User: What is the target, and where does the binder sit?

Advisor: It is a Cronobacter glycosyltransferase, possibly just one domain of it. The site is an exposed strand with its neighbouring loops and helices.

User: Here is the target: MALALSQSDAVITHGGLNTVMDAIASATPLLVVPLAFDQPGVAARVEHCGIGQRISRFAGRRTFARKLKTLLGDDRCRARLVAMQRALA

And the starting 68-residue minibinder: PPPSEDFAVRVTRLSPDRARVRIVDGERVLEFNVDIDDVYEIVERYEAGEPGVIVRLVGGRVEVRPRQ

Advisor: Every structure and effect on binding here comes from a prediction model, with nothing measured. The binder's first strand pairs with the target strand around Ile12, and its first helix lies against target Phe64 and Leu68. Mutations are always in the binder and are judged against the parent sequence, the best so far.

User: What about phenylalanine 7 to methionine, arginine 10 to leucine, arginine 20 to proline and aspartate 37 to glycine?

Advisor: Predicted binding is greatly reduced. Position 10 trades a hydrogen bond to target Ser8 for nonpolar contacts, Met7 only brushes target His14, and Gly37 loses the salt bridge to target Lys69. Proline may also disrupt the binder's second strand.

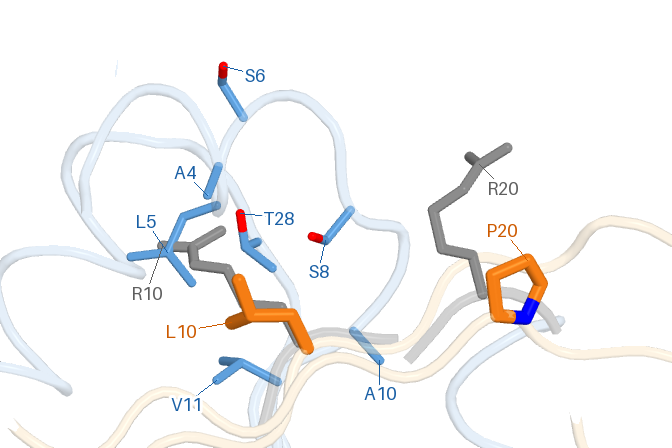
Arginine 10 to leucine and arginine 20 to proline with target Leu5, Ser8 and Val11, showing old side chains in gray, new in orange and target residues in blue. The close-ups each come from a single predicted structure, whose polar contacts are dashed; some don't hold up in repeat predictions, and the text doesn't count them.

User: And aspartate 6 to tyrosine, valine 9 to leucine, arginine 10 to lysine and arginine 20 to leucine?

Advisor: The calculation strongly disfavors them. Leu9 preserves the strand pairing, but the shorter Lys10 touches target Ser8 without hydrogen bonding. Tyr6 and Leu20 make no lasting contact.

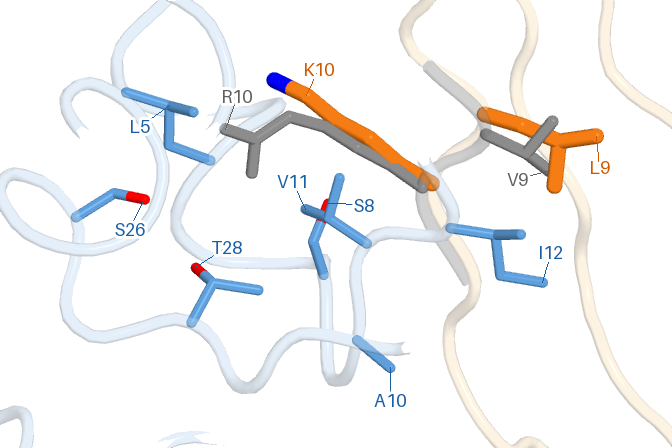
Arginine 10 to lysine and valine 9 to leucine with target Ser8, Val11 and Ile12.

User: Arginine 10 to serine, valine 11 to lysine, aspartate 37 to tryptophan and tyrosine 40 to leucine?

Advisor: This design underperforms badly in silico and cannot be placed reliably. Both the binder's strand and its helix are altered, so the cause is unresolved.

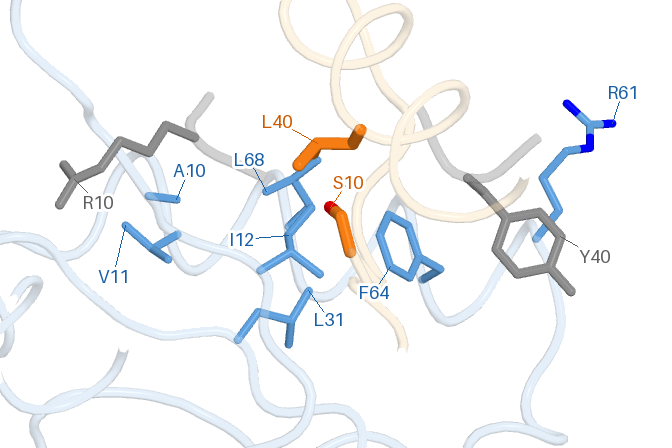
Tyrosine 40 to leucine and arginine 10 to serine, overlaid on the parent's pose, with target Val11, Arg61 and Phe64.

User: How about aspartate 6 to asparagine, phenylalanine 7 to proline, tyrosine 40 to glutamine and proline 51 to leucine?

Advisor: The predicted effect is negative. Gln40 keeps contact with target Phe64 and hydrogen bonds to the target's Ala59 backbone, but Pro7 gives up the ring's contact with target His14, which may outweigh that.

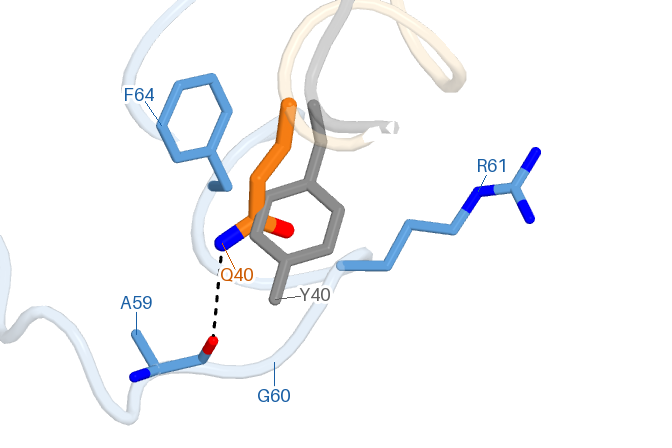
Tyrosine 40 to glutamine with target Ala59 and Phe64.

User: Glutamate 5 to valine, aspartate 6 to alanine and phenylalanine 7 to asparagine?

Advisor: These are predicted to weaken binding sharply. Val5 now meets target His14, but loop positions 6 and 7 lose touch with the target. Valine may be a poor stand-in for Phe7's ring.

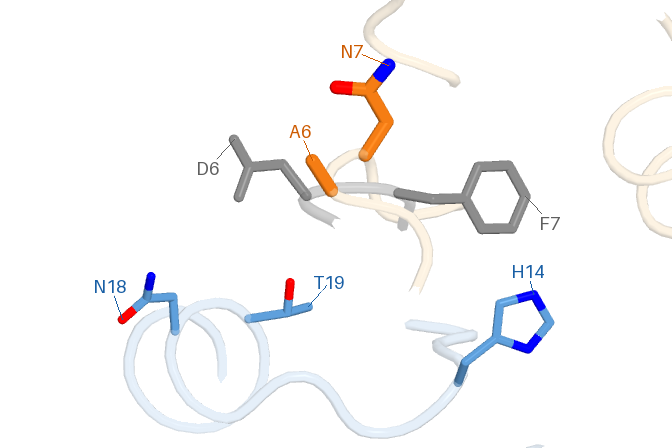
Phenylalanine 7 to asparagine and aspartate 6 to alanine with target His14, Asn18 and Thr19.

User: What of proline 3 to histidine, valine 34 to alanine, tyrosine 40 to glutamine and glutamate 44 to arginine?

Advisor: Predicted binding is improved, and this becomes the parent sequence. Gln40 again reaches the target's Ala59 backbone. Glu44 had no lasting contact, whereas Arg44 hydrogen bonds to the backbone of target Arg57 and Ala59, plausibly because a long donor suits exposed loop carbonyls. Binder Arg10 also gains a bond to target Thr28. His3 and Ala34 stay off the interface, and no mutation can be credited alone.

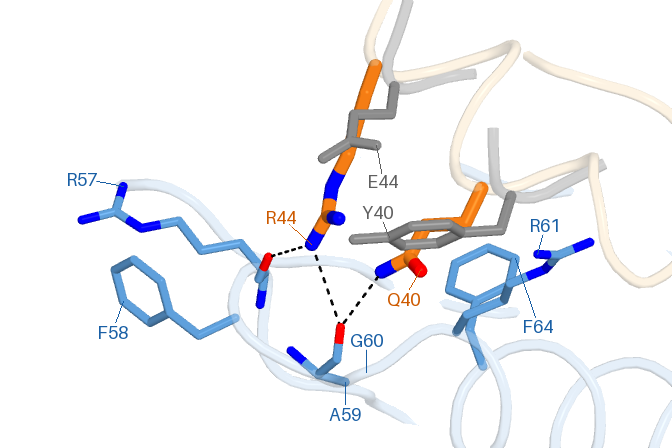
Tyrosine 40 to glutamine and glutamate 44 to arginine with target Arg57, Ala59 and Phe64.

User: Arginine 10 to valine, valine 11 to histidine, arginine 13 to leucine and glutamate 47 to leucine?

Advisor: The predicted effect is strongly negative, with no dependable complex. The side chains that bonded to target Ser26, Thr28 and His14 are gone, and polar histidine may sit poorly where Val11 met target Leu68 and Leu72.

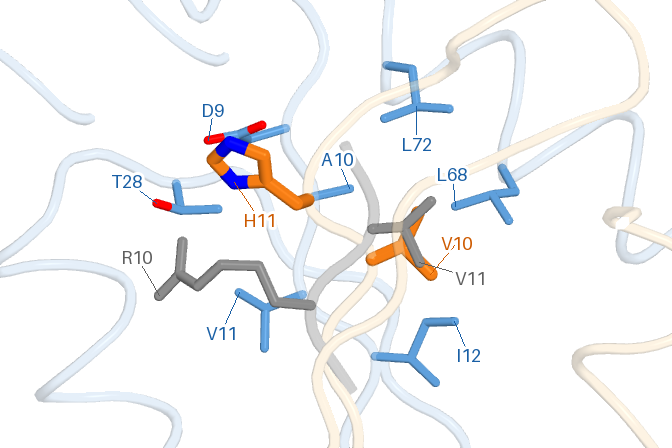
Arginine 10 to valine and valine 11 to histidine, overlaid on the parent's pose, with target Thr28, Leu68 and Leu72.

User: And alanine 8 to isoleucine, aspartate 37 to asparagine and aspartate 38 to alanine?

Advisor: The design underperforms in silico. Ile8 fits more closely against target Thr19, but neutralizing the helix aspartates removes salt bridges to target Lys69 and Arg61, a likely cost beside this basic patch.

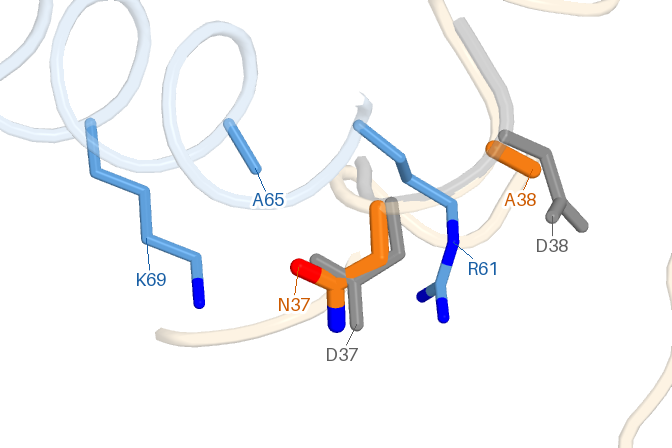
Aspartate 37 to asparagine and aspartate 38 to alanine with target Arg61 and Lys69.

User: Glutamate 5 to aspartate, phenylalanine 7 to tyrosine, leucine 14 to glutamine and valine 39 to tyrosine?

Advisor: Predicted binding is much reduced, and the binder's placement becomes uncertain. Of the replaced residues, only Val39 had a firm contact, with target Leu68. Tyrosine may be too bulky there.

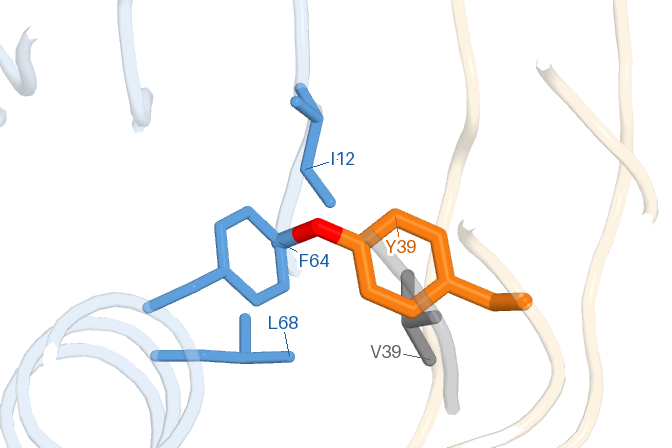
Valine 39 to tyrosine with target Ile12, Phe64 and Leu68.

User: How about phenylalanine 7 to methionine, valine 9 to alanine, arginine 10 to lysine and valine 39 to lysine?

Advisor: They are heavily disfavored by the calculation, which settles on no trustworthy arrangement. Ala9 offers target Ile12 less surface, Lys10 may miss target Ser26 and Thr28, and Lys39 would put a charge against target Leu68.

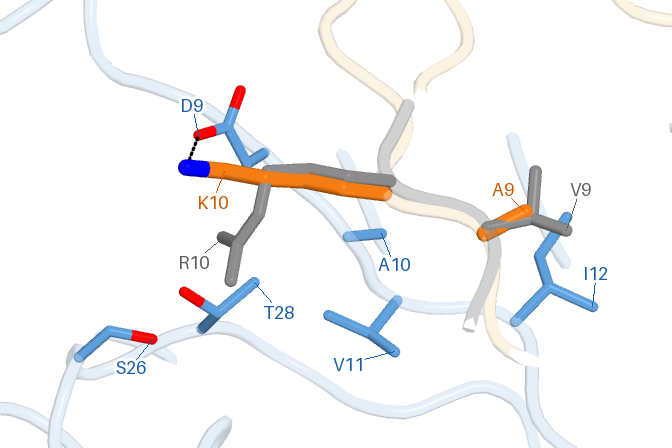
Arginine 10 to lysine and valine 9 to alanine with target Ile12, Ser26 and Thr28.

User: Valine 11 to serine, aspartate 37 to alanine and valine 39 to glycine?

Advisor: This is predicted to weaken binding greatly, again without a reliable complex. The valines covered target Leu68 and Leu72, which serine and glycine probably cannot do, and alanine cannot form a salt bridge with target Lys69.

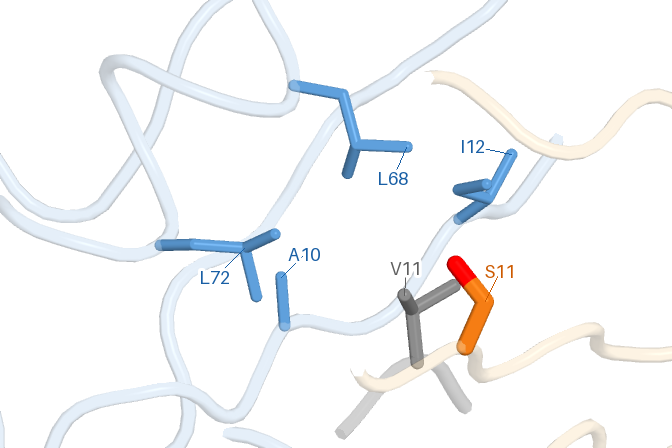
Valine 11 to serine, overlaid on the parent's pose, with target Leu68 and Leu72.

User: What about alanine 8 to valine, proline 51 to leucine and glycine 52 to glutamate?

Advisor: This design outperforms in silico and becomes the parent sequence. Ala8 only grazed target Thr19, while the larger, strand-friendly valine rests against it. That is the likeliest explanation, though Leu51 and Glu52, away from the interface, could act indirectly. Ile8 made the same contact, so its design may have suffered from the lost aspartates.

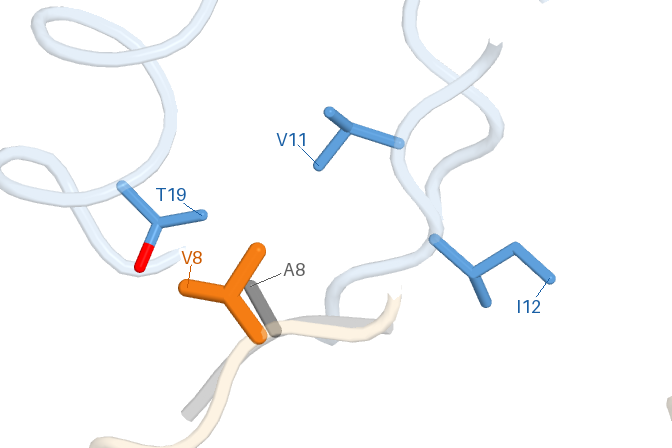
Alanine 8 to valine with target Val11, Ile12 and Thr19.

User: Serine 4 to proline, aspartate 37 to glutamate, glutamine 40 to tyrosine and leucine 51 to glutamate?

Advisor: The calculation disfavors it. Pro4 gains contact with target His14 and Glu37's backbone bonds to target Arg61. Tyr40 still meets target Phe64 but drops the bond to target Ala59, a possible contributor.

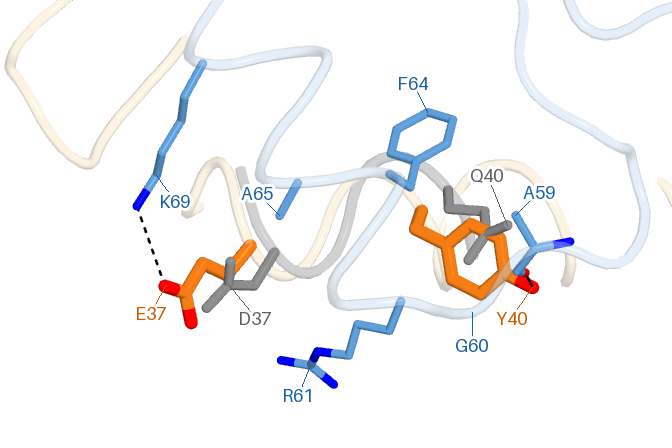
Glutamine 40 to tyrosine and aspartate 37 to glutamate with target Ala59, Arg61 and Phe64.

User: And glutamate 5 to glutamine, arginine 13 to glutamine, valine 39 to threonine and glutamate 47 to glutamine?

Advisor: The predicted effect is large and negative, leaving the binding mode unclear. Arg13 lay against target Leu72 and Glu47 bonded to target His14, roles glutamine may fill less well. Threonine matches Val39's shape but would bring a hydroxyl to target Phe64 and Leu68.

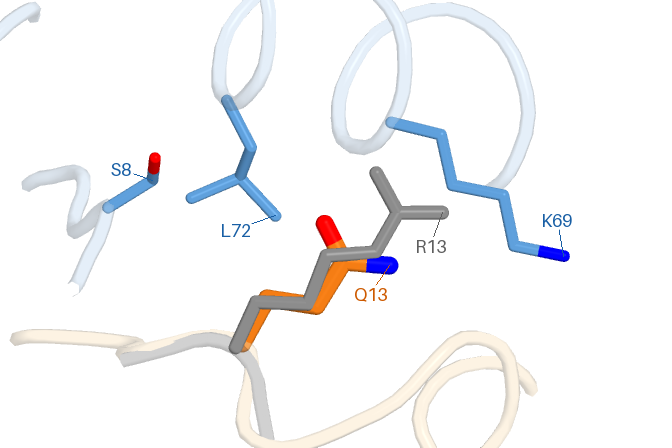
Arginine 13 to glutamine with target Ser8, Lys69 and Leu72.

User: Proline 16 to tryptophan, glutamine 40 to threonine and arginine 44 to glutamine?

Advisor: Predicted binding is substantially reduced. The shorter Thr40 and Gln44 lose the backbone bonds to target Arg57 and Ala59, and the binder shifts, with its Arg10 leaving target Asp9 and Thr28. Trp16, like proline, only skims target Lys69.

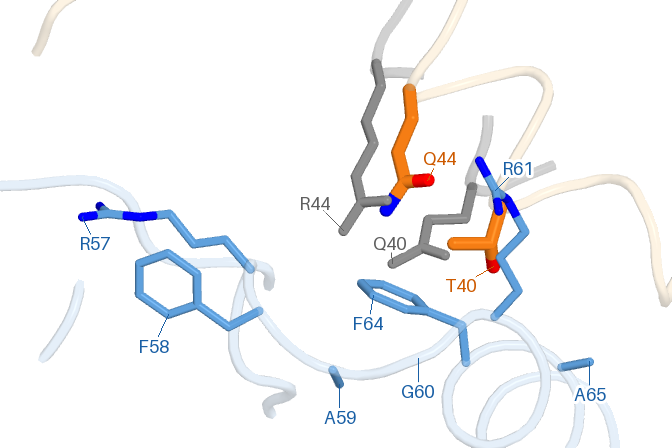
Glutamine 40 to threonine and arginine 44 to glutamine with target Arg57, Ala59 and Phe64.

User: What of valine 11 to phenylalanine, proline 16 to leucine and glutamine 40 to alanine?

Advisor: Predicted binding is essentially unchanged, so the parent sequence stays. Phe11 keeps the strand pairing and contacts target Ile12 and Leu68 instead of Leu72, perhaps offsetting bonds lost at binder positions 10 and 40. Ala40 still meets target Phe64. The bond to target Ala59 thus appears dispensable, hinting that losing Arg44 mattered more in the previous design.

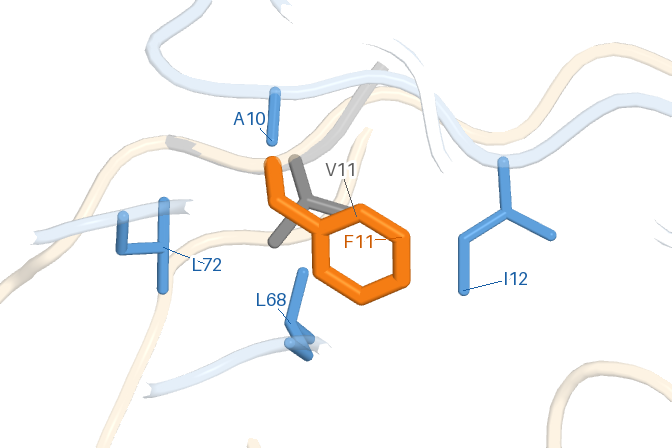
Valine 11 to phenylalanine with target Ile12, Leu68 and Leu72.

User: Arginine 10 to tyrosine, isoleucine 36 to leucine and glutamine 40 to methionine?

Advisor: The predicted effect is about neutral, and the parent sequence is kept. Tyr10 exchanges the salt bridge to target Asp9 and the bond to Thr28 for contact with target Ala4, Ser8 and Val11. Leu36 additionally reaches target Leu72, and Met40 reaches target Ile12. Nonpolar contact seems to compensate for lost polar bonds.

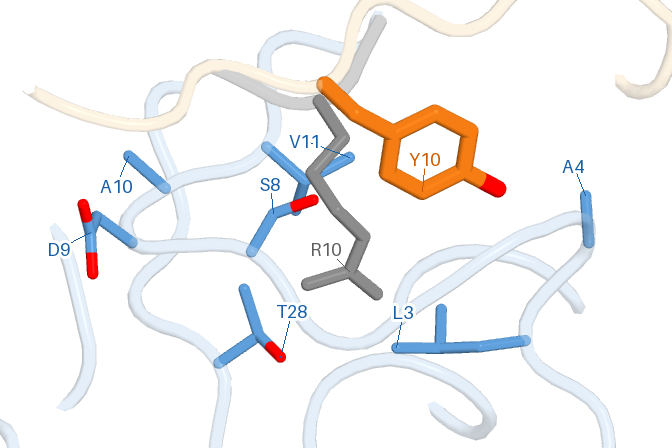
Arginine 10 to tyrosine with target Ala4, Asp9, Val11 and Thr28.

User: Which design is best overall?

Advisor: The one that introduced Val8, Leu51 and Glu52, retaining His3, Ala34, Gln40 and Arg44. It has a confidently modelled interface and is predicted to bind far better than the start: PPHSEDFVVRVTRLSPDRARVRIVDGERVLEFNADIDDVQEIVRRYEAGELEVIVRLVGGRVEVRPRQ

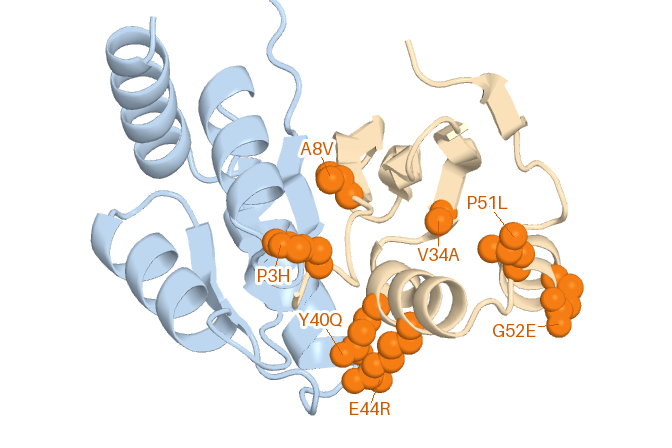
The final complex, with the target pale blue, the binder pale orange and side chains that differ from the start as orange spheres.

User: What does this target want from a binder?

Advisor: Bearing in mind that mutations came in groups, the predictions favor a strand, binder positions 8 to 13, paired with target Ser8 to Ile12. Val8 meets target Thr19, Val9 meets target Ile12, and position 11 suits valine or phenylalanine beside the target's leucines. Position 10 favors arginine, with tyrosine tolerated.

On the binder's helix, they favor nonpolar residues at 36 and 39 against target Leu68 and Phe64, Arg44 reaching the target's Arg57 to Ala59 backbone, and Glu47 at target His14. Position 40 accepts glutamine and, alongside other mutations, alanine or methionine.

They argue against polar residues at binder position 11, replacing Val39, Phe7 or Arg13, shortening Arg44, and removing the aspartates facing target Arg61 and Lys69.